# Nanobody mutations at the surface of an Imm33 domain protein

The nanobody covers a patch of strands, loops and a little helix on an immunity protein Imm33 domain-containing protein from Neisseriaceae. The strands offer aromatic, aliphatic and arginine side chains, while the loops and C-terminal tail carry many acidic ones. All structures here are computed, and every stated effect on binding comes from calculation rather than measurement.

Target sequence: MNAFAQALSSALDRCIATNTVAKQNRPVGFLYREAPVFENDSGWRFFSGDETDEYTDDPDNFSIVSLADIAKTNPETAALLSQPEGSAWELAEDGTFQTVADWQPQD

Starting nanobody: QLQLVESGGGLVQAGGSLRLSCTASGSHKQMGWFRQGPGKEREFVAVIRGSRGTTYYVDSVKGRFTISRDNAKNTLYLQMNSLKSEDTAVYYCAAIKIGRRARRYWGKGTRVTVSS

In silico complex, binder last:
């Protein structure tokens, strides 16, 4: 019913972002939601979108940060944050976020 | 193909201790433990990530459980102390990749039953 508002108010308030977003303040260009891996983890993962696979293979290139802070500095992502696990979006050339076809975490 | 094999589960009295092991067929920088209790969804327990081995725990196990790894043996451990009945679950080892090629590799699980 109010799952998104409840999540923000009740402690699903953290996310993981690459340091290009979290420390260098580059705009988010790719995001997805997966199952939580720590307490208060929303499951959201944020990227500037130009990171190499080598960069993202290293957990040291990520930070755990406030979901609200990401949404504040990247307001166009805020409407997406109610979407379920398995959801992924990429910033298109027209400035809108588009779903990423066939994206799934591999099991 | 990555293989994850858990061991060390069993029946233990409340207040007791148990050590779980997970042997991986290759090296991974981000690994963790999840559990699924009766009638519940699988939940995060602990993760160790990065070259420094930074650890995170669900609040309900902080101070009682310790995650560690032996990189030479590609083995992940979960030391569980002061066990409670609510810790009863199947415990799963996971290796986790984040990014455009995100993947989670899961073991088959090892059962832990905590009796009073």
């Amino acid at each position: 019913m109010n799952a998104f508002a409840q999540a923000l108010s009740s402690a699903l308030d953290r996310c993981i972002a690459t340091n290009t977003v979290a420390k260098q303040n580059r705009p988010v260009g790719f995001l997805y939601r997966e199952a939580p891996v720590f307490e208060n983890d929303s499951g959201w993962r944020f990227f500037s979108g130009d990171e190499t696979d080598e960069y993202t293979d290293d957990p040291d290139n990520f930070s755990i940060v406030s979901l609200a802070d990401i949404a504040k500095t990247n307001p166009e992502t805020a409407a997406l944050l109610s979407q379920p696990e398995g959801s992924a979006w990429e910033l298109a050339e027209d400035g809108t976020f588009q779903t990423v076809a066939d994206w799934q975490p591999q099991d | 193909q990555l293989q994850l094999v858990e061991s060390g589960g069993g029946l233990v009295q409340a207040g007791g201790s148990l050590r779980l092991s997970c042997t991986a067929s290759g090296s991974h920088k981000q690994m963790g433990w999840f559990r699924q209790g009766p009638g519940k969804e699988r939940e995060f327990v602990a993760v160790i990530r990065g070259s420094r081995g930074t650890t995170y725990y669900v609040d309900s196990v902080k101070g009682r459980f310790t995650i560690s790894r032996d990189n030479a043996k590609n083995t992940l451990y979960l030391q569980m102390n002061s066990l409670k009945s609510e810790d009863t679950a199947v415990y799963y080892c996971a290796a986790i990749k984040i990014g455009r090629r995100a993947r989670r590799y899961w073991g088959k699980g090892t059962r832990v039953t905590v009796s009073s």

At the start, binder residues Ile96 to Arg104 reach across the target's strands and tail. Binder Phe34 and Phe44 rest on target Val37, and binder Ser51 hydrogen-bonds to target Asp60.

## Round 1: Gly50Glu and Ile98Glu

Gly50Glu with Ile98Glu is expected to hurt binding. Binder Ile98 lies against target Arg45, Phe47 and Phe62, while Gly50 grazes target Pro59 and Asp60. The variant has no reliable pose, but carboxylates plausibly suit neither the aromatic patch nor the acidic loop.

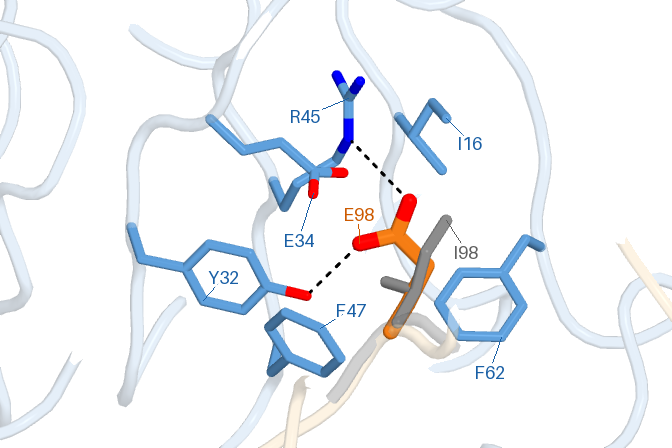
Ile98Glu, with the old side chain gray, the new one orange, and target residues including Arg45, Phe47 and Phe62 blue. These views use one predicted model apiece and draw its polar contacts as dashes; only those that persist from model to model count as bonds in the text.

## Round 2: Gly99Arg and Arg100Asp

Together, Gly99Arg and Arg100Asp are predicted to hurt. Binder Gly99 originally makes a backbone hydrogen bond to target Tyr32, and Arg100 meets target Phe30, Glu90 and Trp103. The new complex cannot be placed with confidence, so crowding at 99 and charge reversal at 100 are only possible causes.

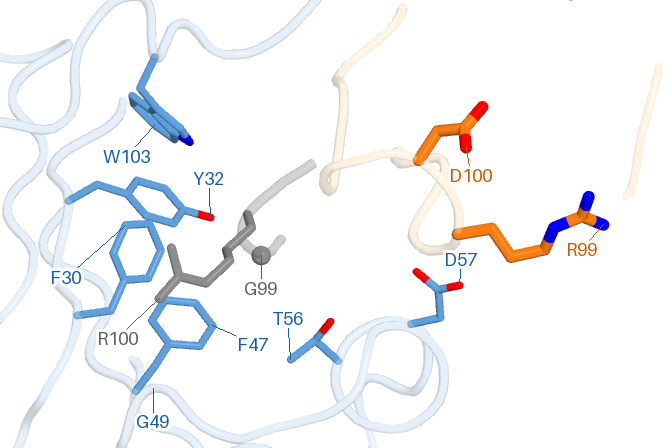
Gly99Arg and Arg100Asp laid onto the earlier pose, near target Phe30, Tyr32 and Trp103.

## Round 3: Gly50Gln and Gly99Asp

The expectation for Gly50Gln plus Gly99Asp is that they hurt. Both add side chains where the binder has none, beside target Pro59 and Tyr32 respectively. Space may be tight, though no dependable pose shows this. The starting sequence remains the working design.

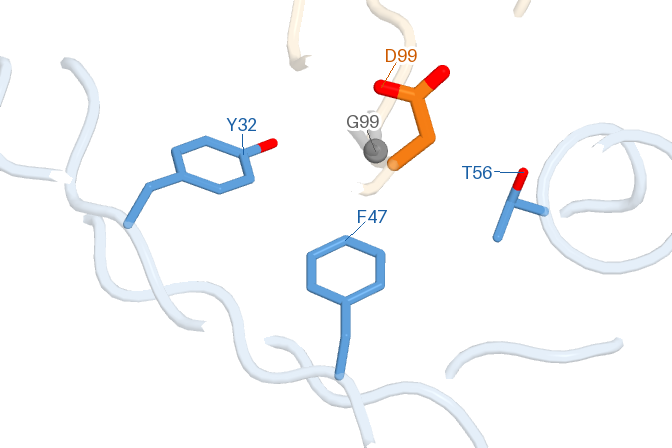
Gly99Asp beside target Tyr32, Phe47 and Thr56.

## Round 4: Tyr56Asp

Tyr56Asp is expected to help, and it enters the working design. The binder's tyrosine leans on target Ile64, whereas the aspartate forms a salt bridge with target Arg14 and touches target Phe38. Binder Arg103 also gains a hydrogen bond to target Gln106. The charge pair probably offers more than the ring's packing does.

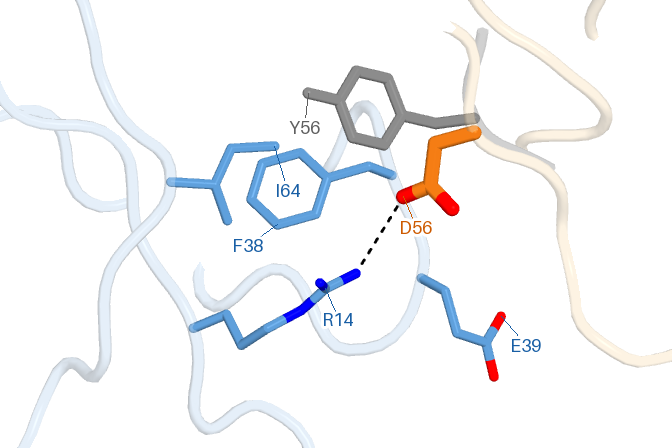
Tyr56Asp among target Arg14, Phe38, Glu39 and Ile64.

## Round 5: Gln30Phe and Ala102Pro

Gln30Phe and Ala102Pro are predicted to help greatly, and both are carried forward. Binder Phe30 sits against target Pro59, which the glutamine only brushes. Binder Pro102 keeps alanine's contacts with target Tyr32 and Pro105 and its backbone hydrogen bond to Gln106, and adds target Glu34 and Trp103. Nearby, binder Ile98 trades target Phe47 for Ile16, and binder Arg103 loses its new hydrogen bond. Fuller packing and a stiffer loop could each contribute, but their shares cannot be separated.

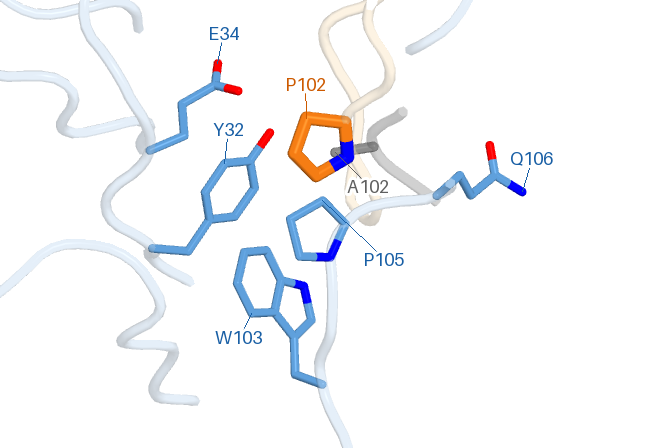
Ala102Pro with target Tyr32, Glu34, Trp103, Pro105 and Gln106.

## Round 6: Phe30Met and Ser51Lys

Combining Phe30Met with Ser51Lys is expected to hurt. The methionine scarcely reaches target Pro59. The lysine keeps the backbone hydrogen bond to target Asp60 but loses the one from serine's hydroxyl, and binder Lys97 loses its salt bridge to target Asp57. The hold on this acidic stretch appears looser.

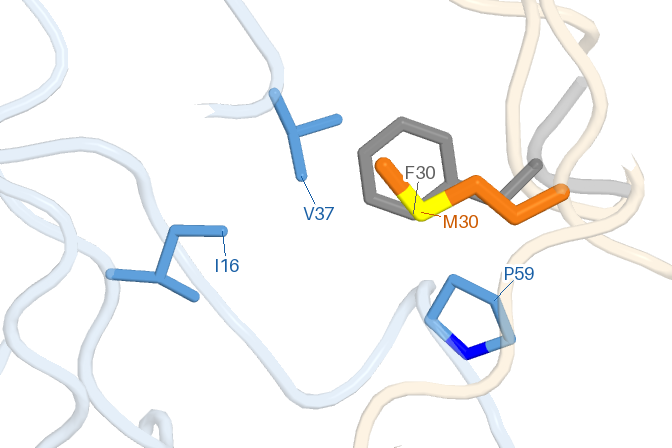
Phe30Met near target Ile16, Val37 and Pro59.

## Round 7: Arg104His

On its own, Arg104His is predicted to hurt. Binder Arg104 forms a salt bridge with target Glu34, hydrogen-bonds to the target backbone at Ala35 and Pro36, and touches Ala35 and Val37. Histidine manages only a hydrogen bond to Glu34, probably because it is shorter and mostly uncharged.

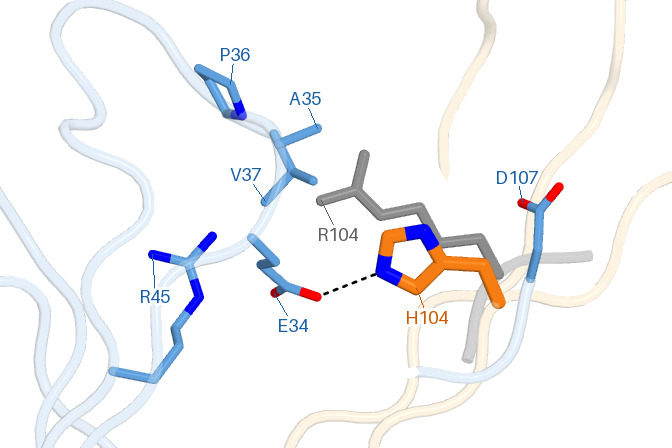
Arg104His beside target Glu34, Ala35, Pro36 and Val37.

## Round 8: Gly50Ser and Ile96Leu

Gly50Ser with Ile96Leu is expected to hurt badly. Binder Ile96 rests on target Val37 in the working design, and the variant yields no trustworthy pose. Both changes are chemically modest, and the contacts do not explain so large a loss.

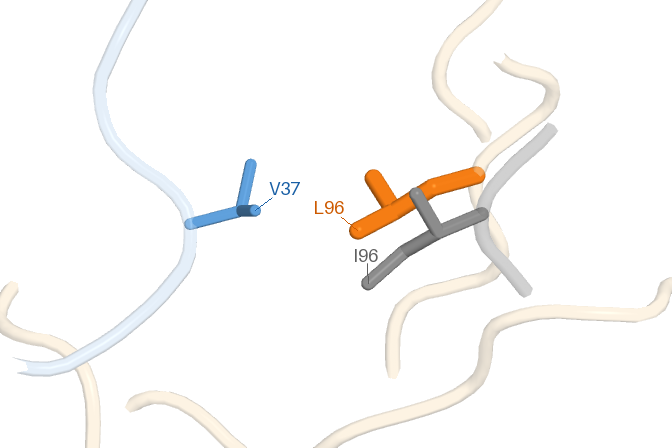
Ile96Leu next to target Val37.

## Round 9: Phe30Pro

The prediction for Phe30Pro is that it hurts severely. It removes the binder ring that covers target Pro59, and the resulting pose is uncertain. Proline also restricts the backbone and lacks an amide hydrogen, so it may distort the binder's loop.

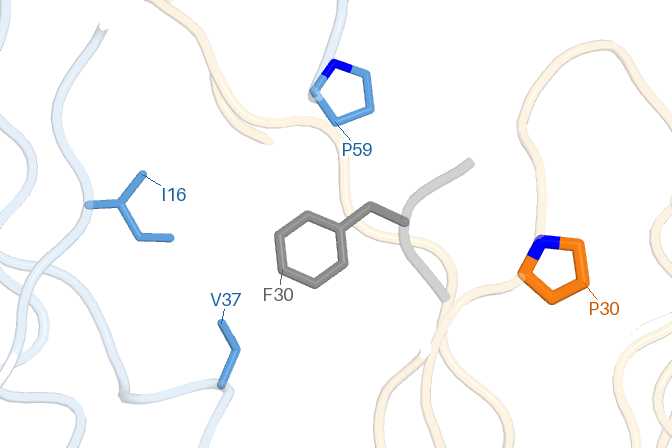
Phe30Pro laid onto the earlier pose, near target Ile16, Val37 and Pro59.

## Round 10: Phe30Leu and Arg49Gly

Phe30Leu and Arg49Gly are expected to hurt a great deal. Leucine only skims target Pro59, and glycine makes no lasting contact where binder Arg49 lies on target Ile64. Shrinking both side chains likely leaves this nonpolar surface poorly covered.

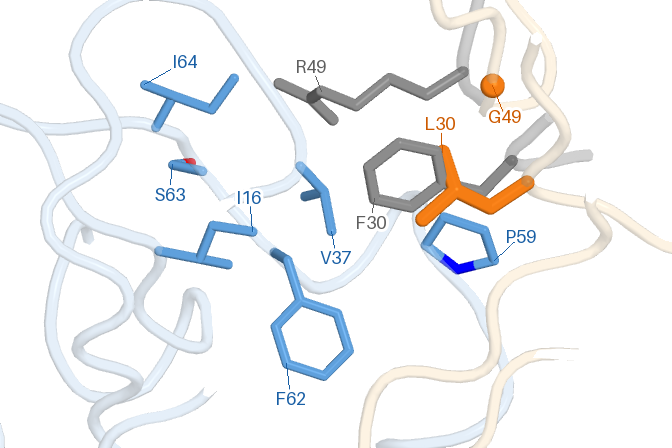
Phe30Leu and Arg49Gly with target Ile16, Pro59, Phe62 and Ile64.

## Round 11: Arg103Asp

Arg103Asp is predicted to hurt. Either residue touches target Gln106, but other contacts disappear: binder Lys97 with target Asp57, binder Arg101 with target Gln106, and binder Pro102 with target Glu34. A negative charge near the target's acidic tail may shift the whole loop.

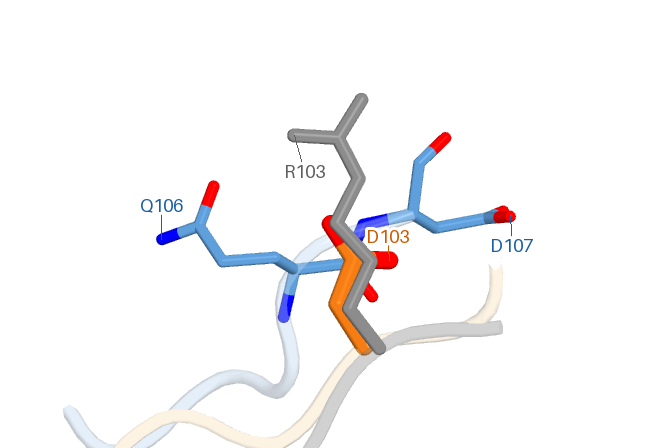
Arg103Asp beside target Gln106 and Asp107.

## Round 12: Arg49Phe and Arg100Gln

As a pair, Arg49Phe and Arg100Gln are expected to hurt. Binder position 49 moves from target Ile64 to Pro59 and Phe62. Position 100 leaves target Phe30 and hydrogen-bonds to the backbone of target Glu51, while binder Ile98 parts from target Arg45. The new contacts apparently do not repay the lost packing.

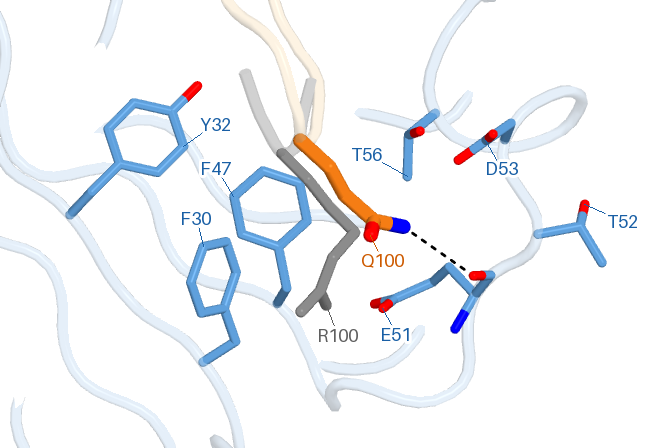
Arg100Gln among target Phe30, Tyr32, Phe47 and Glu51.

## Round 13: Arg49Met and Gly99Ser

Arg49Met plus Gly99Ser is expected to help, and both join the working design. Methionine lies on target Ile64 just as arginine does, and serine preserves the backbone hydrogen bond to target Tyr32. These unchanged contacts do not explain the gain. Methionine may suit the nonpolar partner better, or serine may steady the loop.

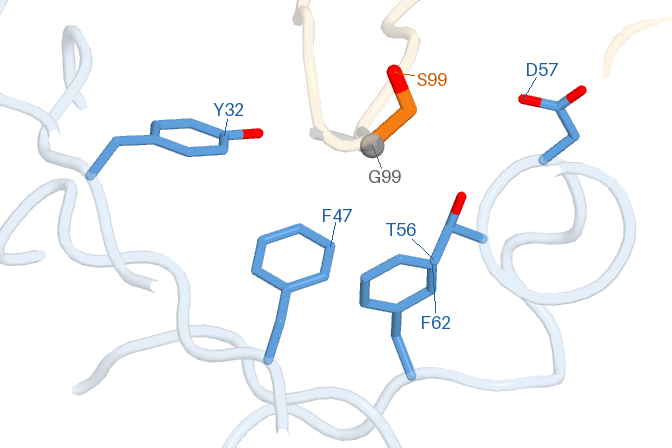
Gly99Ser near target Tyr32, Phe47, Thr56 and Phe62.

## Round 14: Gly50Tyr and Ile98Met

Gly50Tyr and Ile98Met are predicted to hurt sharply. Methionine retains isoleucine's contacts with target Ile16, Arg45 and Phe62, and tyrosine presses on target Pro59 and Asp60. However, binder Lys29 loses the salt bridges it makes to target Asp58 and Asp60 in the working design, and binder Phe30 leaves target Ile16. Bulk at 50 may displace these neighbours.

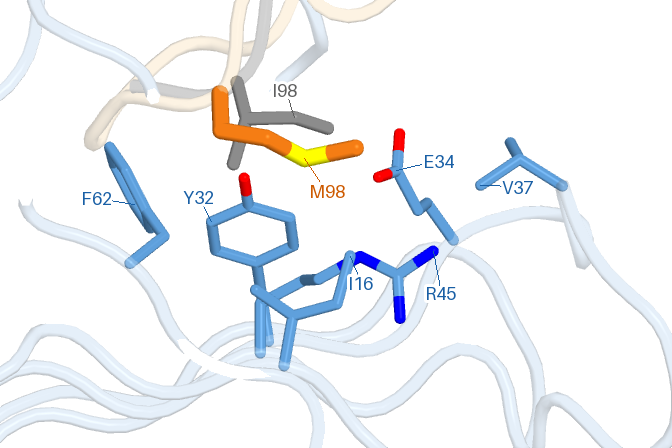
Ile98Met with target Ile16, Arg45 and Phe62.

## Round 15: Phe30Leu and Arg104Lys

Introducing Phe30Leu with Arg104Lys is expected to hurt. Leucine reaches target Pro59 but no longer Ile16. Lysine keeps the salt bridge to target Glu34 and gains a backbone hydrogen bond with target Gln106, yet loses arginine's bonding and packing at target Ala35. Both replacements seem to do only part of the original job.

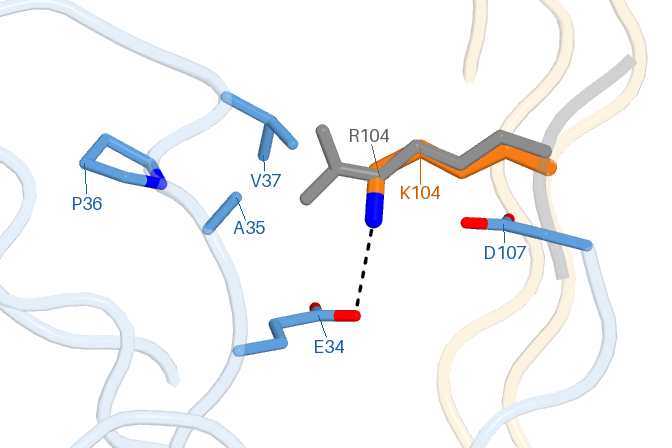
Arg104Lys beside target Glu34, Ala35 and Pro36.

## Round 16: Gly50Arg and Arg101Tyr

Gly50Arg with Arg101Tyr is predicted to hurt substantially. The new arginine meets target Pro59, while binder Ser51 loses its backbone bond to target Asp60 and binder Lys29 its bridge to target Asp58. Tyrosine lies along target Trp103 and Gln106 but gives up the hydrogen bond to the backbone of Gln104. Added packing seems a poor exchange for these polar links.

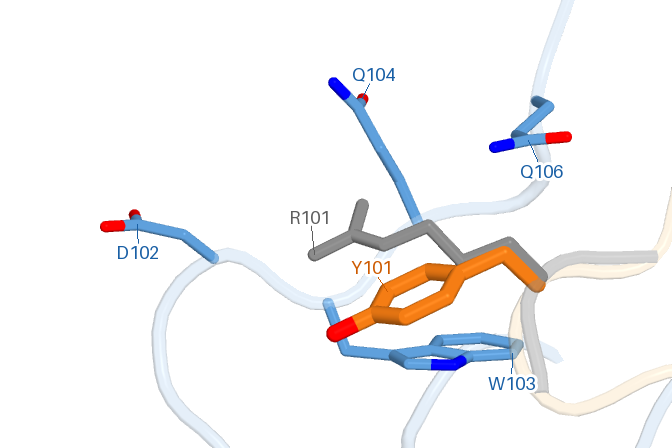
Arg101Tyr near target Trp103, Gln104 and Gln106.

## Round 17: Arg101Gly and Pro102Gly

Arg101Gly and Pro102Gly are expected to hurt heavily. Binder position 101 now hardly reaches the target's tail. Position 102 keeps its backbone bond to target Gln106 but sheds its packing on Tyr32, Glu34, Trp103 and Pro105. Binder Lys29 also loses its salt bridges. Adjacent glycines probably leave the loop too mobile as well as underpacked.

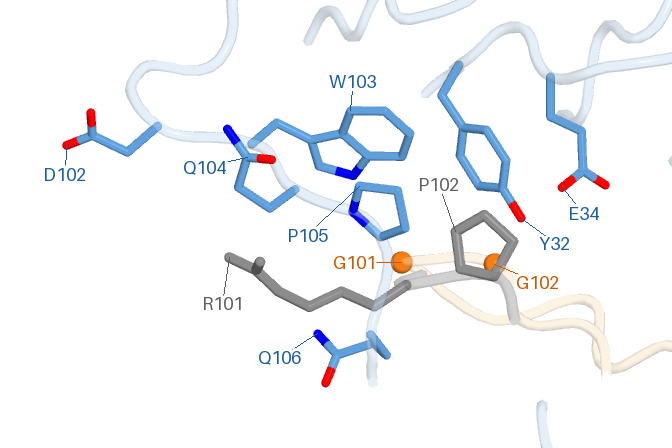
Arg101Gly and Pro102Gly with target Tyr32, Trp103, Pro105 and Gln106.

## Round 18: Ser51Tyr and Arg101His

The prediction is that Ser51Tyr and Arg101His hurt. Tyrosine replaces serine's side-chain hydrogen bond to target Asp60 with packing, and binder Lys29 loses its salt bridges. Histidine has no stable partner, perhaps being too short to reach target Gln104 and Gln106 as arginine does.

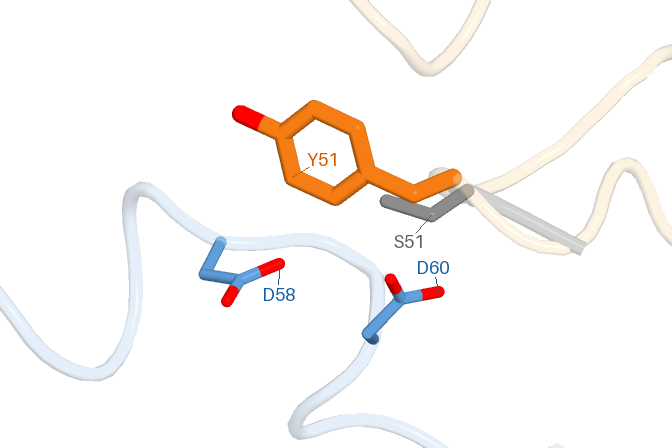
Ser51Tyr beside target Asp58 and Asp60.

## Round 19: Ser51Arg and Arg100Leu

Ser51Arg with Arg100Leu is expected to hurt greatly. Binder Arg51 forms salt bridges with target Asp58 and Asp60, but binder Lys29 loses those same partners, so little may be gained. Leucine touches target Phe30 and Phe47, yet cannot supply arginine's salt bridge to target Glu51 or its hydrogen bonds to the target backbone at Gly49 and Glu51.

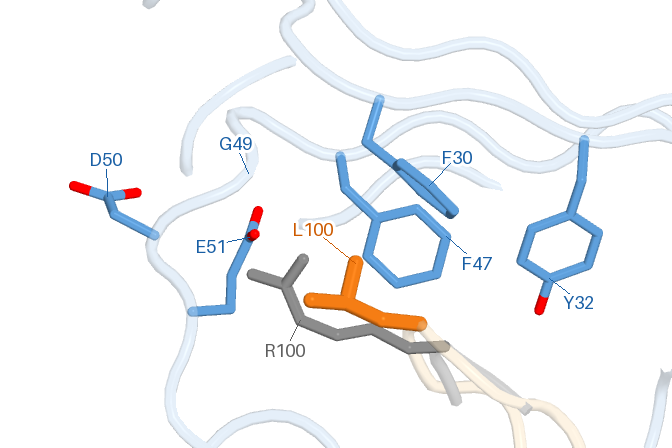
Arg100Leu among target Phe30, Phe47, Gly49 and Glu51.

## The resulting design

The best design is the working design from round 13, carrying Gln30Phe, Arg49Met, Tyr56Asp, Gly99Ser and Ala102Pro. Its predicted binding is far better than that of the start, and its interface is modelled with confidence.

Final nanobody: QLQLVESGGGLVQAGGSLRLSCTASGSHKFMGWFRQGPGKEREFVAVIMGSRGTTDYVDSVKGRFTISRDNAKNTLYLQMNSLKSEDTAVYYCAAIKISRRPRRYWGKGTRVTVSS

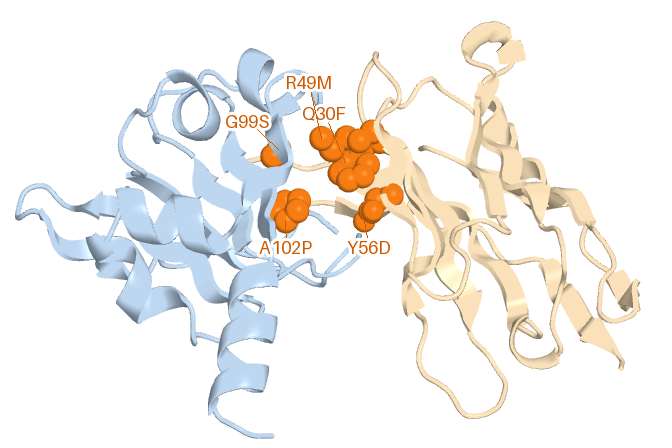
The final complex, with the target pale blue, the binder pale orange and the mutated side chains as orange spheres.

## What this target wants from a binder

The predictions favor close nonpolar packing: binder Phe30 on target Ile16 and Pro59, binder Met49 on target Ile64, and binder Ile98 on target Ile16 and Phe62. Binder Phe34, Phe44 and Ile96 gather around target Val37. A small residue at binder 99 and proline at 102 suit the surface around target Tyr32.

Around that packing, they favor specific polar partners. Binder Asp56 pairs with target Arg14, and binder Lys29 and Ser51 hold the target loop bearing Asp58 and Asp60. Arginines at binder 100, 101 and 104 combine reach with hydrogen bonds to the target backbone, and those at 100 and 104 also pair with target glutamates.

The predictions disfavor proline at binder 30, aspartate at 103 and histidine at 104, each tested alone. Paired mutations, where blame is less certain, argue against replacing binder Gly50, enlarging Ser51, putting charge at 98 or 99, giving up the ring at 30, or stripping 101 and 102 to glycine. A new contact is best weighed against the neighbouring contacts that disappear with it.